# Substitutions in an antibody Fv against a glutaredoxin domain-containing protein

Target, a glutaredoxin domain-containing protein from Candidatus Marinimicrobia: MKHLEIYTAEWCAVCLALKKMLEHEKIPYTEIDVTKKDNYKEFLYEKTGYWGTPGIVLDDKPLRGGFPELARLIHQGYFREKKED

Starting Fv: VH: EVQLVESGPALVKPTQTLTLTCSFSGFSLSDGLVIISWIRQPPGKALEWLALILVVGGFDYITYSSSLKTRLTISKDTSKSQVVLTMTNMDPVDTATYYCARLIFGYYYDDNGEDLWGRGTLVTVSS VL: QPVLTQPPSASGTPGQRVTISCSGSSSIIRYTEISWYQQVPGTAPKLLIYGNDIRPSGVPDRFSGSKSATSASLAISGLQSEDEADYYCAAWLETKGMLLVFGGGTKLTVL

In silico complex, binder last:
């Protein structure tokens, strides 16, 4: 099973589009809300490689390319049921 | 050279349906994450957001102004590099310059991103 | 009632600092990212500030943004004659998705 973490904030409208996509595609994810973190930019950079939201970590690795790359992976069937975990 | 150009009728009669086309070049709706939006401005008045379409990896996300939602439809044609806005039941108060824009939202991708707006097209609603 | 409220006008003299406010409910200002746009008469708007306080490439550092719980501000230091324009704040309303709203605009006159 692929493990997907998304880093979001309440001020991030694109994060809502990301969550809507994941829910529509029925892809489970863990949401890490950074809205109230002091130094959230440094935290995001450490966890995701980006200074802002949304941040995406797939299978414990920062997803290079972020939301567009995740969308491409979904479209290409990366999350389709062909694997036994 | 990235450009967006609005096209459509300059004059529309009350009750008619307005169709506006945003034609763009220098980028594709397939280029990562793209947000195309329509905004209007009545002469001498404030900007008013109408609608947007976010396109990312085969996923389309569309939103409309709450007050105008029942009159608006936004659609895309990736192969023609176009986004189309339809607005029904036009009224003289809808007279405005209509803009399409590619909106950059947040600093997610880079610091050199910026909005790109067309020059606008004036639509007059009059009998 | 407008979601975002701006003063209809502001003025300053060359070299001075001018601040333009954008106010709204705490549910809007506190939980959204605020953008600022400059519109020179006869032209399309140009983005000055996004993410509350971030300048796009090419925007002079004399433009700055800030935000509190119920208000956002655009500050222009070292005012120049070419800064005479209309200024709009904008916010993304996230509760229903990606909805954008503009303030009523502020006409800045450089005396």
């Amino acid at each position: 099973m692929k493990h997907l973490e998304i880093y979001t904030a309440e001020w991030c409208a694109v994060c809502l589009a990301l969550k809507k996509m994941l829910e529509h595609e029925k892809i489970p994810y863990t949401e890490i809300d950074v809205t109230k973190k002091d130094n959230y930019k440094e935290f995001l950079y450490e966890k995701t490689g980006y200074w802002g939201t949304p941040g995406i970590v797939l299978d414990d690795k920062p997803l290079r390319g972020g939301f567009p790359e995740l969308a491409r992976l979904i479209h290409q069937g990366y999350f389709r049921e062909k694997k036994e975990d | 050279e990235v450009q967006l150009v609005e096209s459509g009728p300059a004059l529309v009669k009350p009750t008619q349906t307005l169709t506006l086309t945003c034609s763009f070049s220098g980028f594709s709706l397939s280029d990562g994450l793209v947000i195309i939006s329509w905004i209007r401005q009545p002469p001498g008045k404030a900007l008013e957001w109408l609608a947007l379409i976010l396109v990312v990896g085969g996923f389309d996300y569309i939103t409309y102004s709450s007050s105008l939602k029942t009159r608006l439809t936004i659609s895309k044609d990736t192969s023609k590099s176009q986004v189309v806005l339809t607005m029904t039941n036009m009224d003289p108060v809808d007279t405005a310059t209509y803009y399409c824009a590619r909106l950059i939202f947040g600093y997610y991708y880079d610091d050199n991103g910026e909005d790109l707006w067309g020059r606008g097209t004036l639509v007059t609603v009059s009998s | 009632q407008p979601v975002l409220t701006q003063p209809p006008s502001a003025s300053g003299t060359p070299g001075q600092r001018v601040t333009i406010s954008c106010s709204g409910s705490s549910s809007i200002i506190r939980y959204t990212e605020i953008s600022w746009y400059q519109q020179v008469p006869g032209t399309a708007p140009k983005l000055l500030i996004y993410g509350n306080d971030i300048r796009p490439s090419g925007v002079p550092d004399r433009f700055s943004g800030s935000k509190s719980a119920t208000s956002a501000s655009l500050a222009i230091s070292g005012l120049q004659s070419e800064d005479e324009a209309d200024y709009y704040c904008a916010a993304w309303l996230e509760t229903k998705g990606m909805l954008l709203v503009f303030g009523g605009g502020t006409k800045l006159t450089v005396l």

The site combines helices and loops. Target helix residues A13, V14, A17, K20, M21, F67, P68 and A71 offer a largely nonpolar surface, mostly covered by the heavy chain. In the target's loops, W11 meets light E33, while W51 and G52 meet heavy Y107.

Binder residues are always marked heavy or light, and unmarked residues belong to the target. Numbering is sequential along each chain and follows no antibody scheme. All structures and effects on binding described here are computed, and none is measured. Each variant is compared with the working design, the best one so far.

## 1. Heavy G58→D and heavy G113→V

Together these substitutions are predicted to improve binding. In CDR-H2, heavy G58 only grazes H75, whereas the aspartate accepts a hydrogen bond from it. Heavy position 113 has no steady target contact with either residue. Elsewhere, light Y31 gains contact with T35, and light E94 with L16. The hydrogen bond is a plausible cause, though neither substitution is tested alone. Both enter the working design.

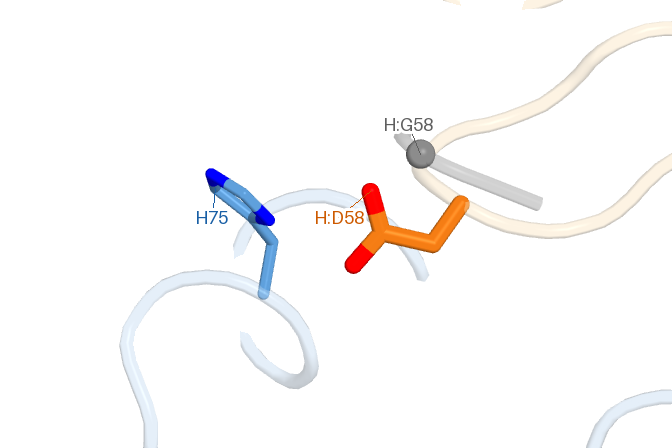
Heavy G58→D beside target H75, with the old side chain in gray, the new one in orange and target residues in blue. In every panel, a dashed line is a polar contact in that particular model; a bond that most other predictions lack is treated as absent in the text.

## 2. Heavy L54→P and heavy Y108→M

This pair is predicted to impair binding severely. Heavy L54 in CDR-H2 rests on V14, and heavy Y108 in CDR-H3 on Y50. The variant cannot be placed reliably on the target, so its contacts are unknown. Proline may distort the backbone and methionine lacks the aromatic face, but either could be responsible. The working design stays.

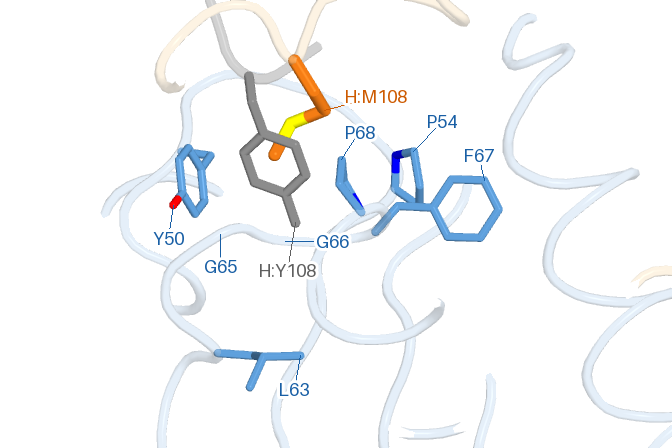
Heavy Y108→M with target Y50, P54, L63 and G65 to P68.

## 3. Heavy Y107→K

A lysine here is predicted to impair binding greatly. The CDR-H3 tyrosine lies against T53 and P54 in the working design. Its replacement brings a positive charge close to K41, the binder shifts, and light E94 loses L16. Repulsion between the lysines is a likely reason, and the substitution is dropped.

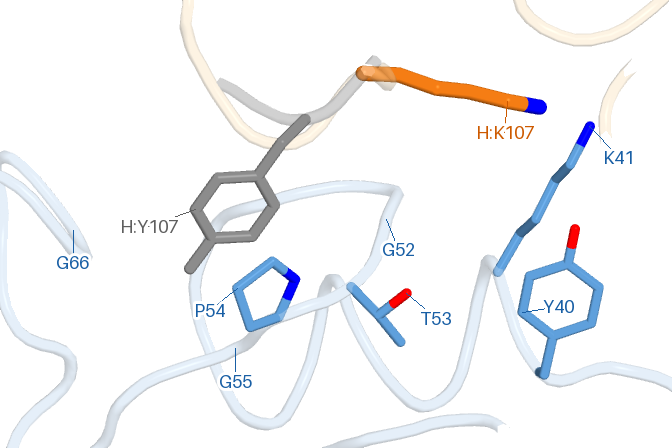
Heavy Y107→K among target Y40, K41, G52 to G55 and G66.

## 4. Heavy Y61→Q

The substitution is predicted to impair binding sharply. Heavy Y61 in CDR-H2 spans L16, A17 and K20, while glutamine reaches only A17. A broad ring can cover both nonpolar side chains and the hydrocarbon stem of a lysine, which a narrow polar amide probably cannot. Tyrosine stays.

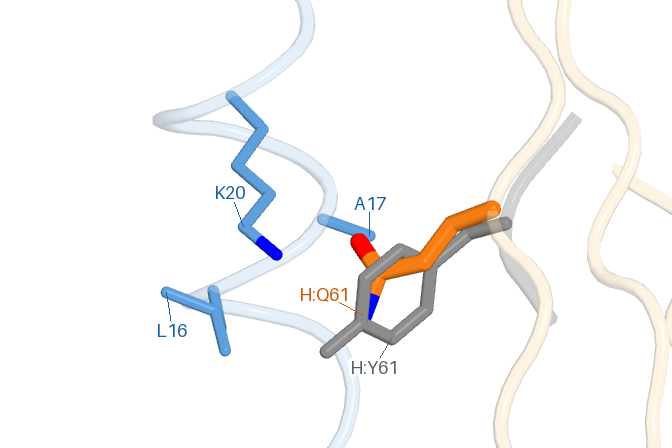
Heavy Y61→Q against target L16, A17 and K20.

## 5. Light M98→L

Leucine is predicted to impair binding by a large margin. In CDR-L3, light M98 sits against A13 and V14, which leucine only brushes. The binder moves: heavy D58 loses its H75 hydrogen bond and approaches the like-charged E25, heavy Y61 trades K20 for A13, and heavy F105 leaves A13. Heavy V56 gains M21. The loss may stem from this wider displacement more than from the local contact. The variant is set aside.

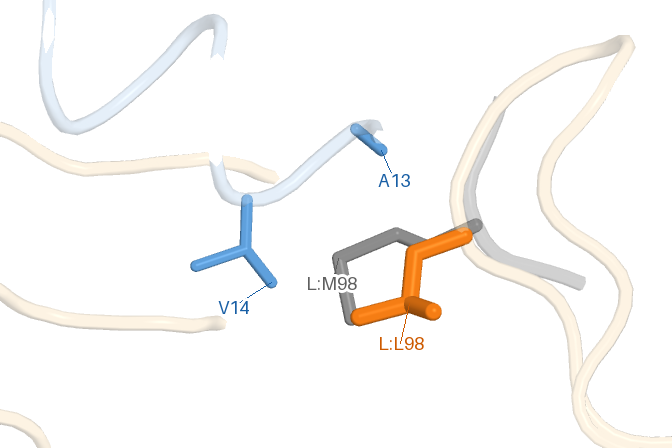
Light M98→L near target A13 and V14, with the old binder superimposed on the new pose.

## 6. Light M98→T

Threonine at the same position is predicted to improve binding. It gives up the methionine's contacts with A13 and V14 and makes no steady ones of its own, while heavy Y108 gains a hydrogen bond to the P54 backbone. The methionine's contacts thus appear dispensable. A shorter side chain may let the other loops settle, though the local contacts do not explain the gain. Light T98 joins the working design.

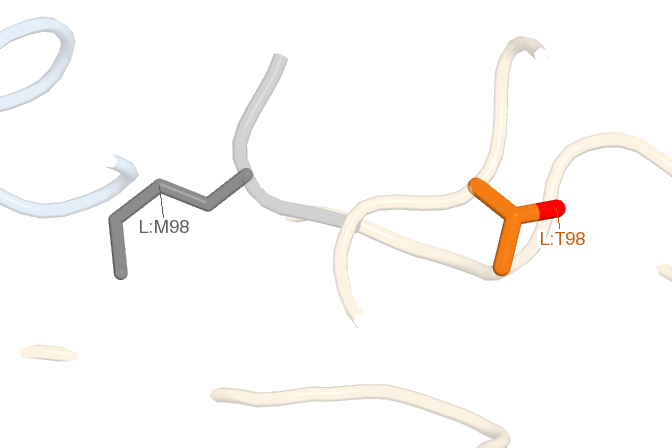
Light M98→T, with the old binder superimposed on the new pose and no target residue near enough to draw.

## 7. Light E94→K and light L99→D

These CDR-L3 substitutions are together predicted to improve binding. Light E94 touches L16, whereas the lysine only skims E10. Light L99 grazes A13, and the aspartate has no steady contact. Light T98 now takes over L16, and heavy Y108 loses its bond to P54. A positive charge near E10 and an uncharged partner for L16 may both help, but no salt bridge appears and the credit cannot be divided. Both are carried forward.

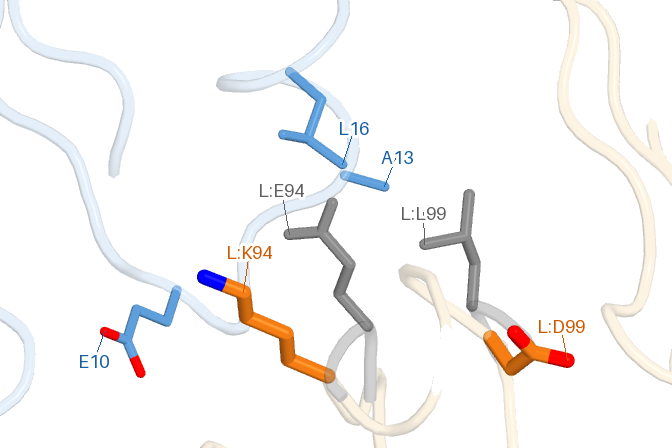
Light E94→K and light L99→D near target E10, A13 and L16.

## 8. Heavy Y107→H and light G51→S

Predicted binding is essentially unchanged. Heavy Y107 now lies on G52, and histidine covers both W51 and G52. In CDR-L2, serine keeps light G51's backbone hydrogen bond to K41 and adds another through its side chain. Heavy Y108 bonds to the P54 backbone and light Y31 to W11, while heavy V56 loses P68. The extra hydrogen bonds bring no net gain, perhaps because they replace bonds to water. Neither substitution is adopted.

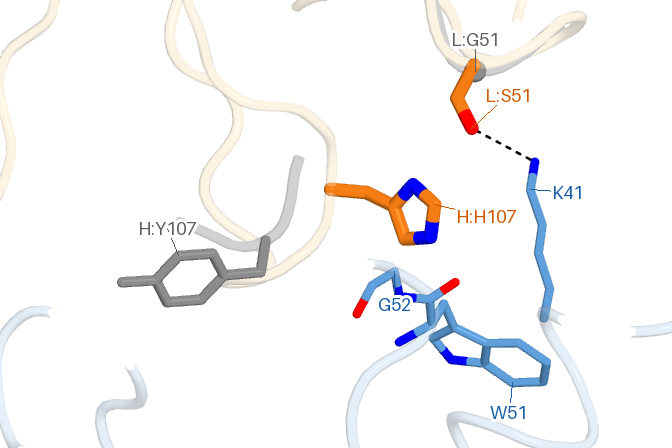
Heavy Y107→H and light G51→S with target K41, W51 and G52, the old binder superimposed on the new pose.

## 9. Heavy F59→L and light I54→L

The combination is predicted to impair binding. Heavy F59 in CDR-H2 covers K20 and M21, while leucine contacts A17 and M21. Light position 54 in CDR-L2 only brushes K41 either way. Losing the ring against K20 seems the likelier cause, although it is not isolated. The working design stands.

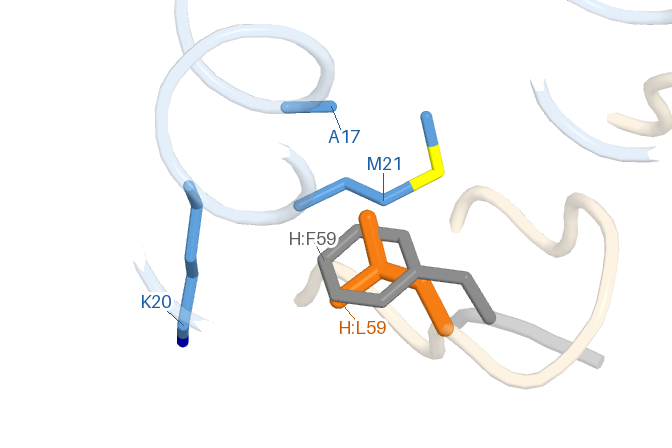
Heavy F59→L beside target A17, K20 and M21.

## 10. Heavy Y61→V and light Y31→Q

This variant, too, is predicted to impair binding. Valine keeps A17 and K20 but misses L16, and light T98 also leaves L16. In CDR-L1, glutamine preserves light Y31's contacts with T35 and K36 and adds a backbone hydrogen bond to W11. Heavy F59 gains H24, and heavy Y108 bonds to the P54 backbone. As in variant 4, uncovering L16 may be the cost. Both tyrosines remain.

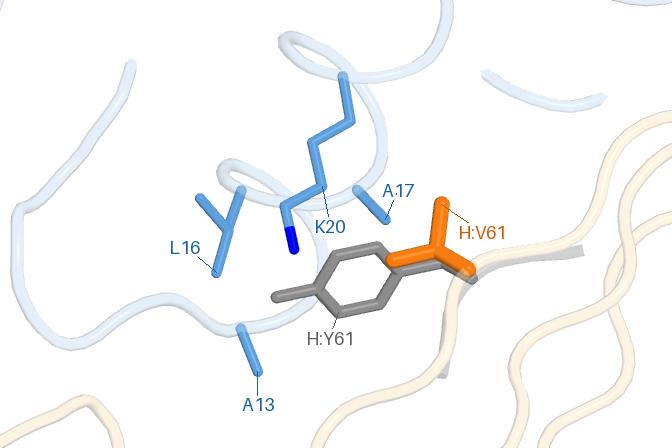
Heavy Y61→V with target A13, L16, A17 and K20.

## 11. Light E33→M and light K94→N

The two substitutions are predicted to impair binding. Light E33 in CDR-L1 lies against W11 and Y40 and hydrogen-bonds to Y40. Methionine keeps the packing without the bond. Asparagine, like light K94, only skims E10. Light T32 loses W11, light G51 loses its bond to K41, and heavy F105 moves from V14 to A13. The glutamate may help seat the light chain, though the lysine's charge is removed too. Neither change is kept.

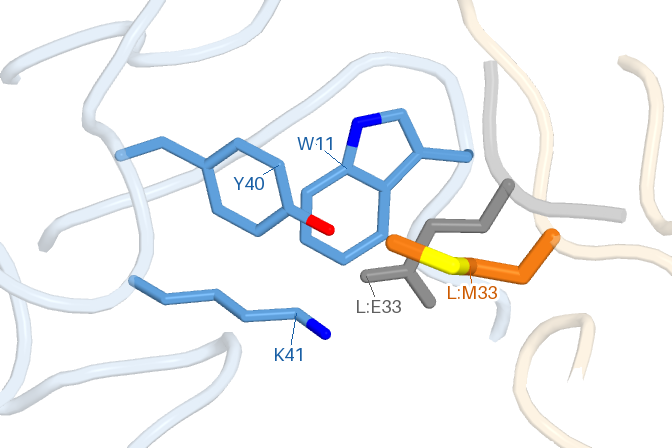
Light E33→M among target W11, Y40 and K41.

## 12. Light Y31→F and light T32→S

Binding is predicted to stay about the same. Phenylalanine contacts T35 and K36 just as light Y31 does, while serine retains only a faint trace of light T32's contact with W11. The tyrosine hydroxyl and threonine methyl appear to matter little here. The working design is unchanged.

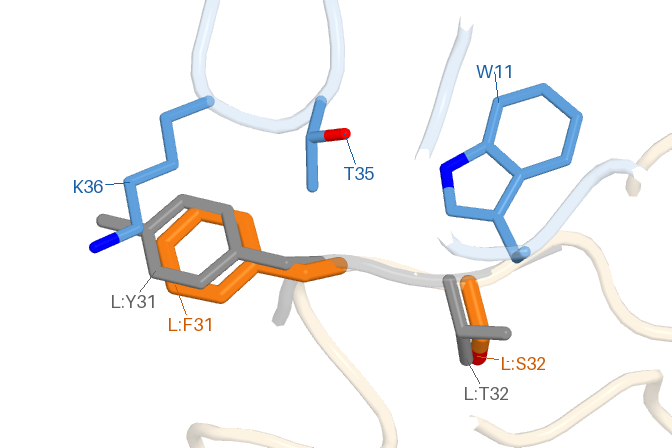
Light Y31→F and light T32→S near target W11, T35 and K36.

## 13. Heavy F105→W and heavy Y107→S

This CDR-H3 pair is predicted to make little difference to binding. Heavy F105 touches V14, whereas tryptophan spreads over W11 to V14 and hydrogen-bonds to the T53 backbone. Serine exchanges heavy Y107's packing against G52 for glancing contacts with Y50, G52 and T53. Heavy Y108 gains P54, and light Y31 and light T98 form hydrogen bonds with W11. A gain from one substitution may offset a loss from the other, or both may be neutral. The pair is not retained.

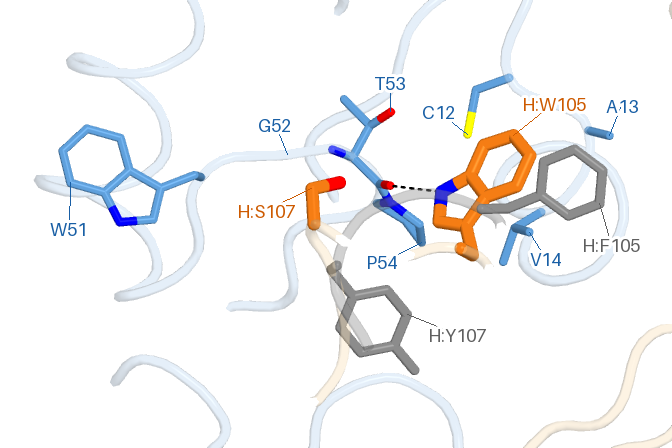
Heavy F105→W and heavy Y107→S with target C12 to V14 and W51 to P54.

## 14. Light Y31→E and light E33→K

These CDR-L1 changes are predicted to impair binding. Glutamate gives up light Y31's hold on T35 and K36 and only brushes E10, W11 and K36. Lysine keeps light E33's packing against W11 and Y40, and even a hydrogen bond to Y40. Yet, as in variant 11, heavy F105 loses V14, light T32 loses W11 and light G51 loses K41. Light K94 also nears the like-charged K19. The repeated losses suggest that the negative charge of light E33 matters beyond its hydrogen bond, although it is never changed alone. The variant is discarded.

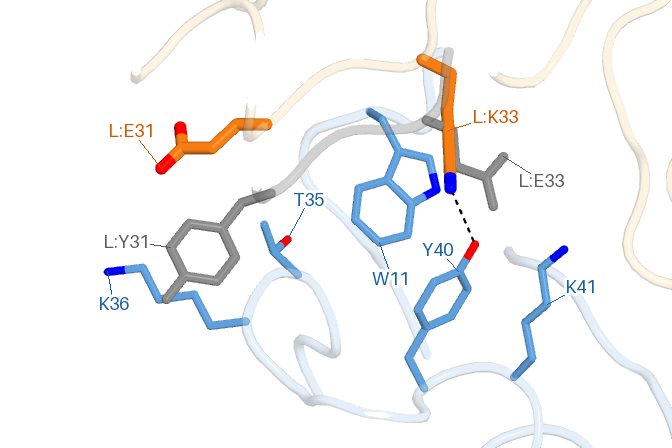
Light E33→K and light Y31→E among target W11, T35, K36, Y40 and K41.

## 15. Heavy L54→W and heavy D110→E

The pair is predicted to impair binding heavily. Heavy L54 fits against V14 and A17, and tryptophan also reaches F67. In CDR-H3, heavy D110 has no steady contact, and glutamate just grazes W51. Heavy V56 trades P68 for M21 and light T98 loses L16, while heavy F59 gains H24 and light R30 forms a salt bridge with D38. The bulky ring may push its neighbours out of place, but its role is not isolated. The working design holds.

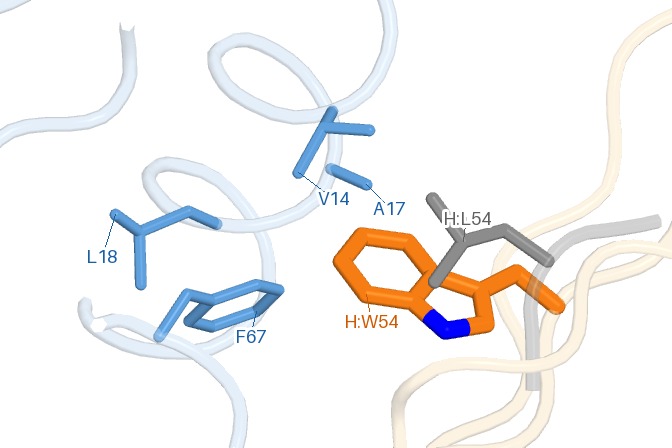
Heavy L54→W against target V14, A17, L18 and F67.

## 16. Heavy Y61→P and light K94→Q

Together these are predicted to impair binding markedly. Proline keeps A17 and K20 but, like the other replacements for heavy Y61, misses L16. Glutamine touches E10 more fully than light K94 does. Nearby, heavy L54 moves from V14 to F67, heavy V56 leaves F67 and P68 for M21, and heavy L33 gains P68. Proline may both uncover L16 and reshape CDR-H2, though the glutamine could contribute. Neither is carried forward.

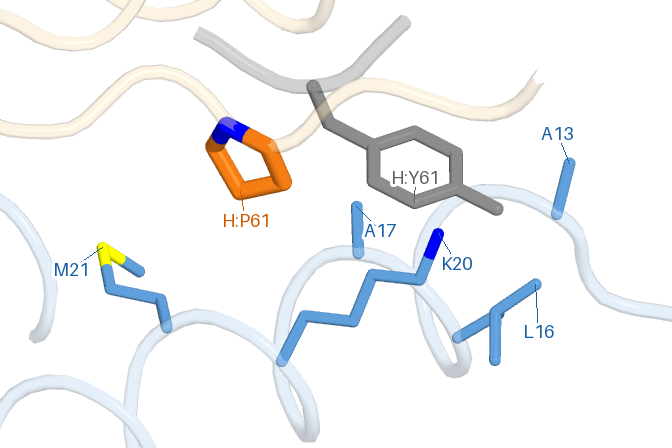
Heavy Y61→P with target A13, L16, A17, K20 and M21.

## 17. Light T98→Y

Tyrosine is predicted to leave binding about level. It keeps the threonine's contact with L16, extends over E10 and W11, and hydrogen-bonds to their backbone. Light R30 also gains a salt bridge with D38. The added contacts do not explain the flat result, but they show that a large residue can fit here, so size alone cannot account for leucine's effect in variant 5. Threonine stays.

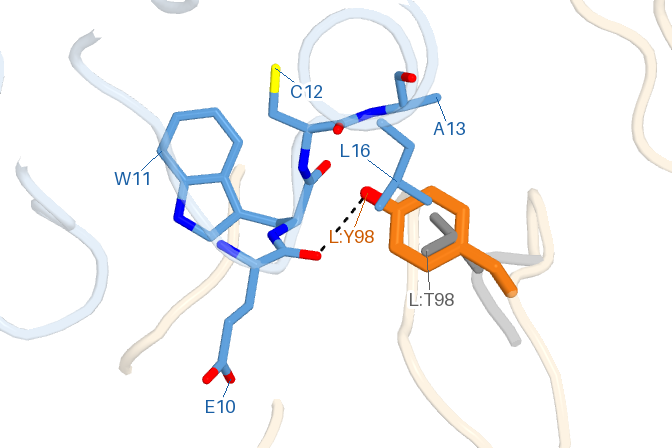
Light T98→Y beside target E10 to A13 and L16.

## The final design

The best design is variant 7, which carries heavy G58→D and G113→V with light E94→K, M98→T and L99→D. It is predicted to bind far better than the starting Fv, and its interface is modelled with confidence.

Final Fv: VH: EVQLVESGPALVKPTQTLTLTCSFSGFSLSDGLVIISWIRQPPGKALEWLALILVVGDFDYITYSSSLKTRLTISKDTSKSQVVLTMTNMDPVDTATYYCARLIFGYYYDDNVEDLWGRGTLVTVSS VL: QPVLTQPPSASGTPGQRVTISCSGSSSIIRYTEISWYQQVPGTAPKLLIYGNDIRPSGVPDRFSGSKSATSASLAISGLQSEDEADYYCAAWLKTKGTDLVFGGGTKLTVL

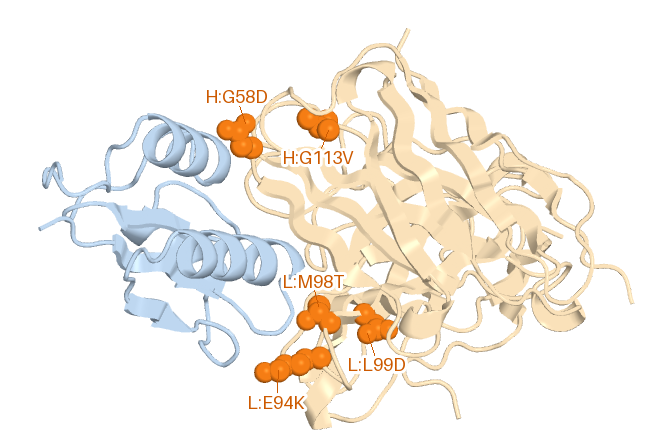
The final complex, with the target in pale blue, the binder in pale orange and side chains that differ from the start as orange spheres.

## What this target wants

The predictions favor nonpolar cover for the target's helices, led by CDR-H2. Heavy Y61 across L16, A17 and K20 has the clearest support for an aromatic ring, followed by heavy F59 on K20 and M21. A medium aliphatic side chain suits heavy position 54 against V14 and A17. Heavy L33 and heavy V56 cover F67, heavy F105 covers V14, and light W92 meets W11 and A13.

Around this core, the models favor polar partners: heavy D58 for H75, light E33 for Y40, and light D53 and the light G51 backbone for K41. Either tyrosine or phenylalanine serves at light position 31, against T35 and K36. In CDR-L3, threonine or tyrosine suits light position 98 beside L16, alongside the pair light K94 and light D99.

The predictions argue against lysine at heavy position 107 near K41, leucine at light position 98, and glutamine, valine or proline in place of heavy Y61. On evidence from paired substitutions, they also disfavor proline or tryptophan at heavy position 54 and removal of the acid at light position 33. Extra contacts often bring no predicted gain, so preserving the fit over the helices appears to matter more than adding to it.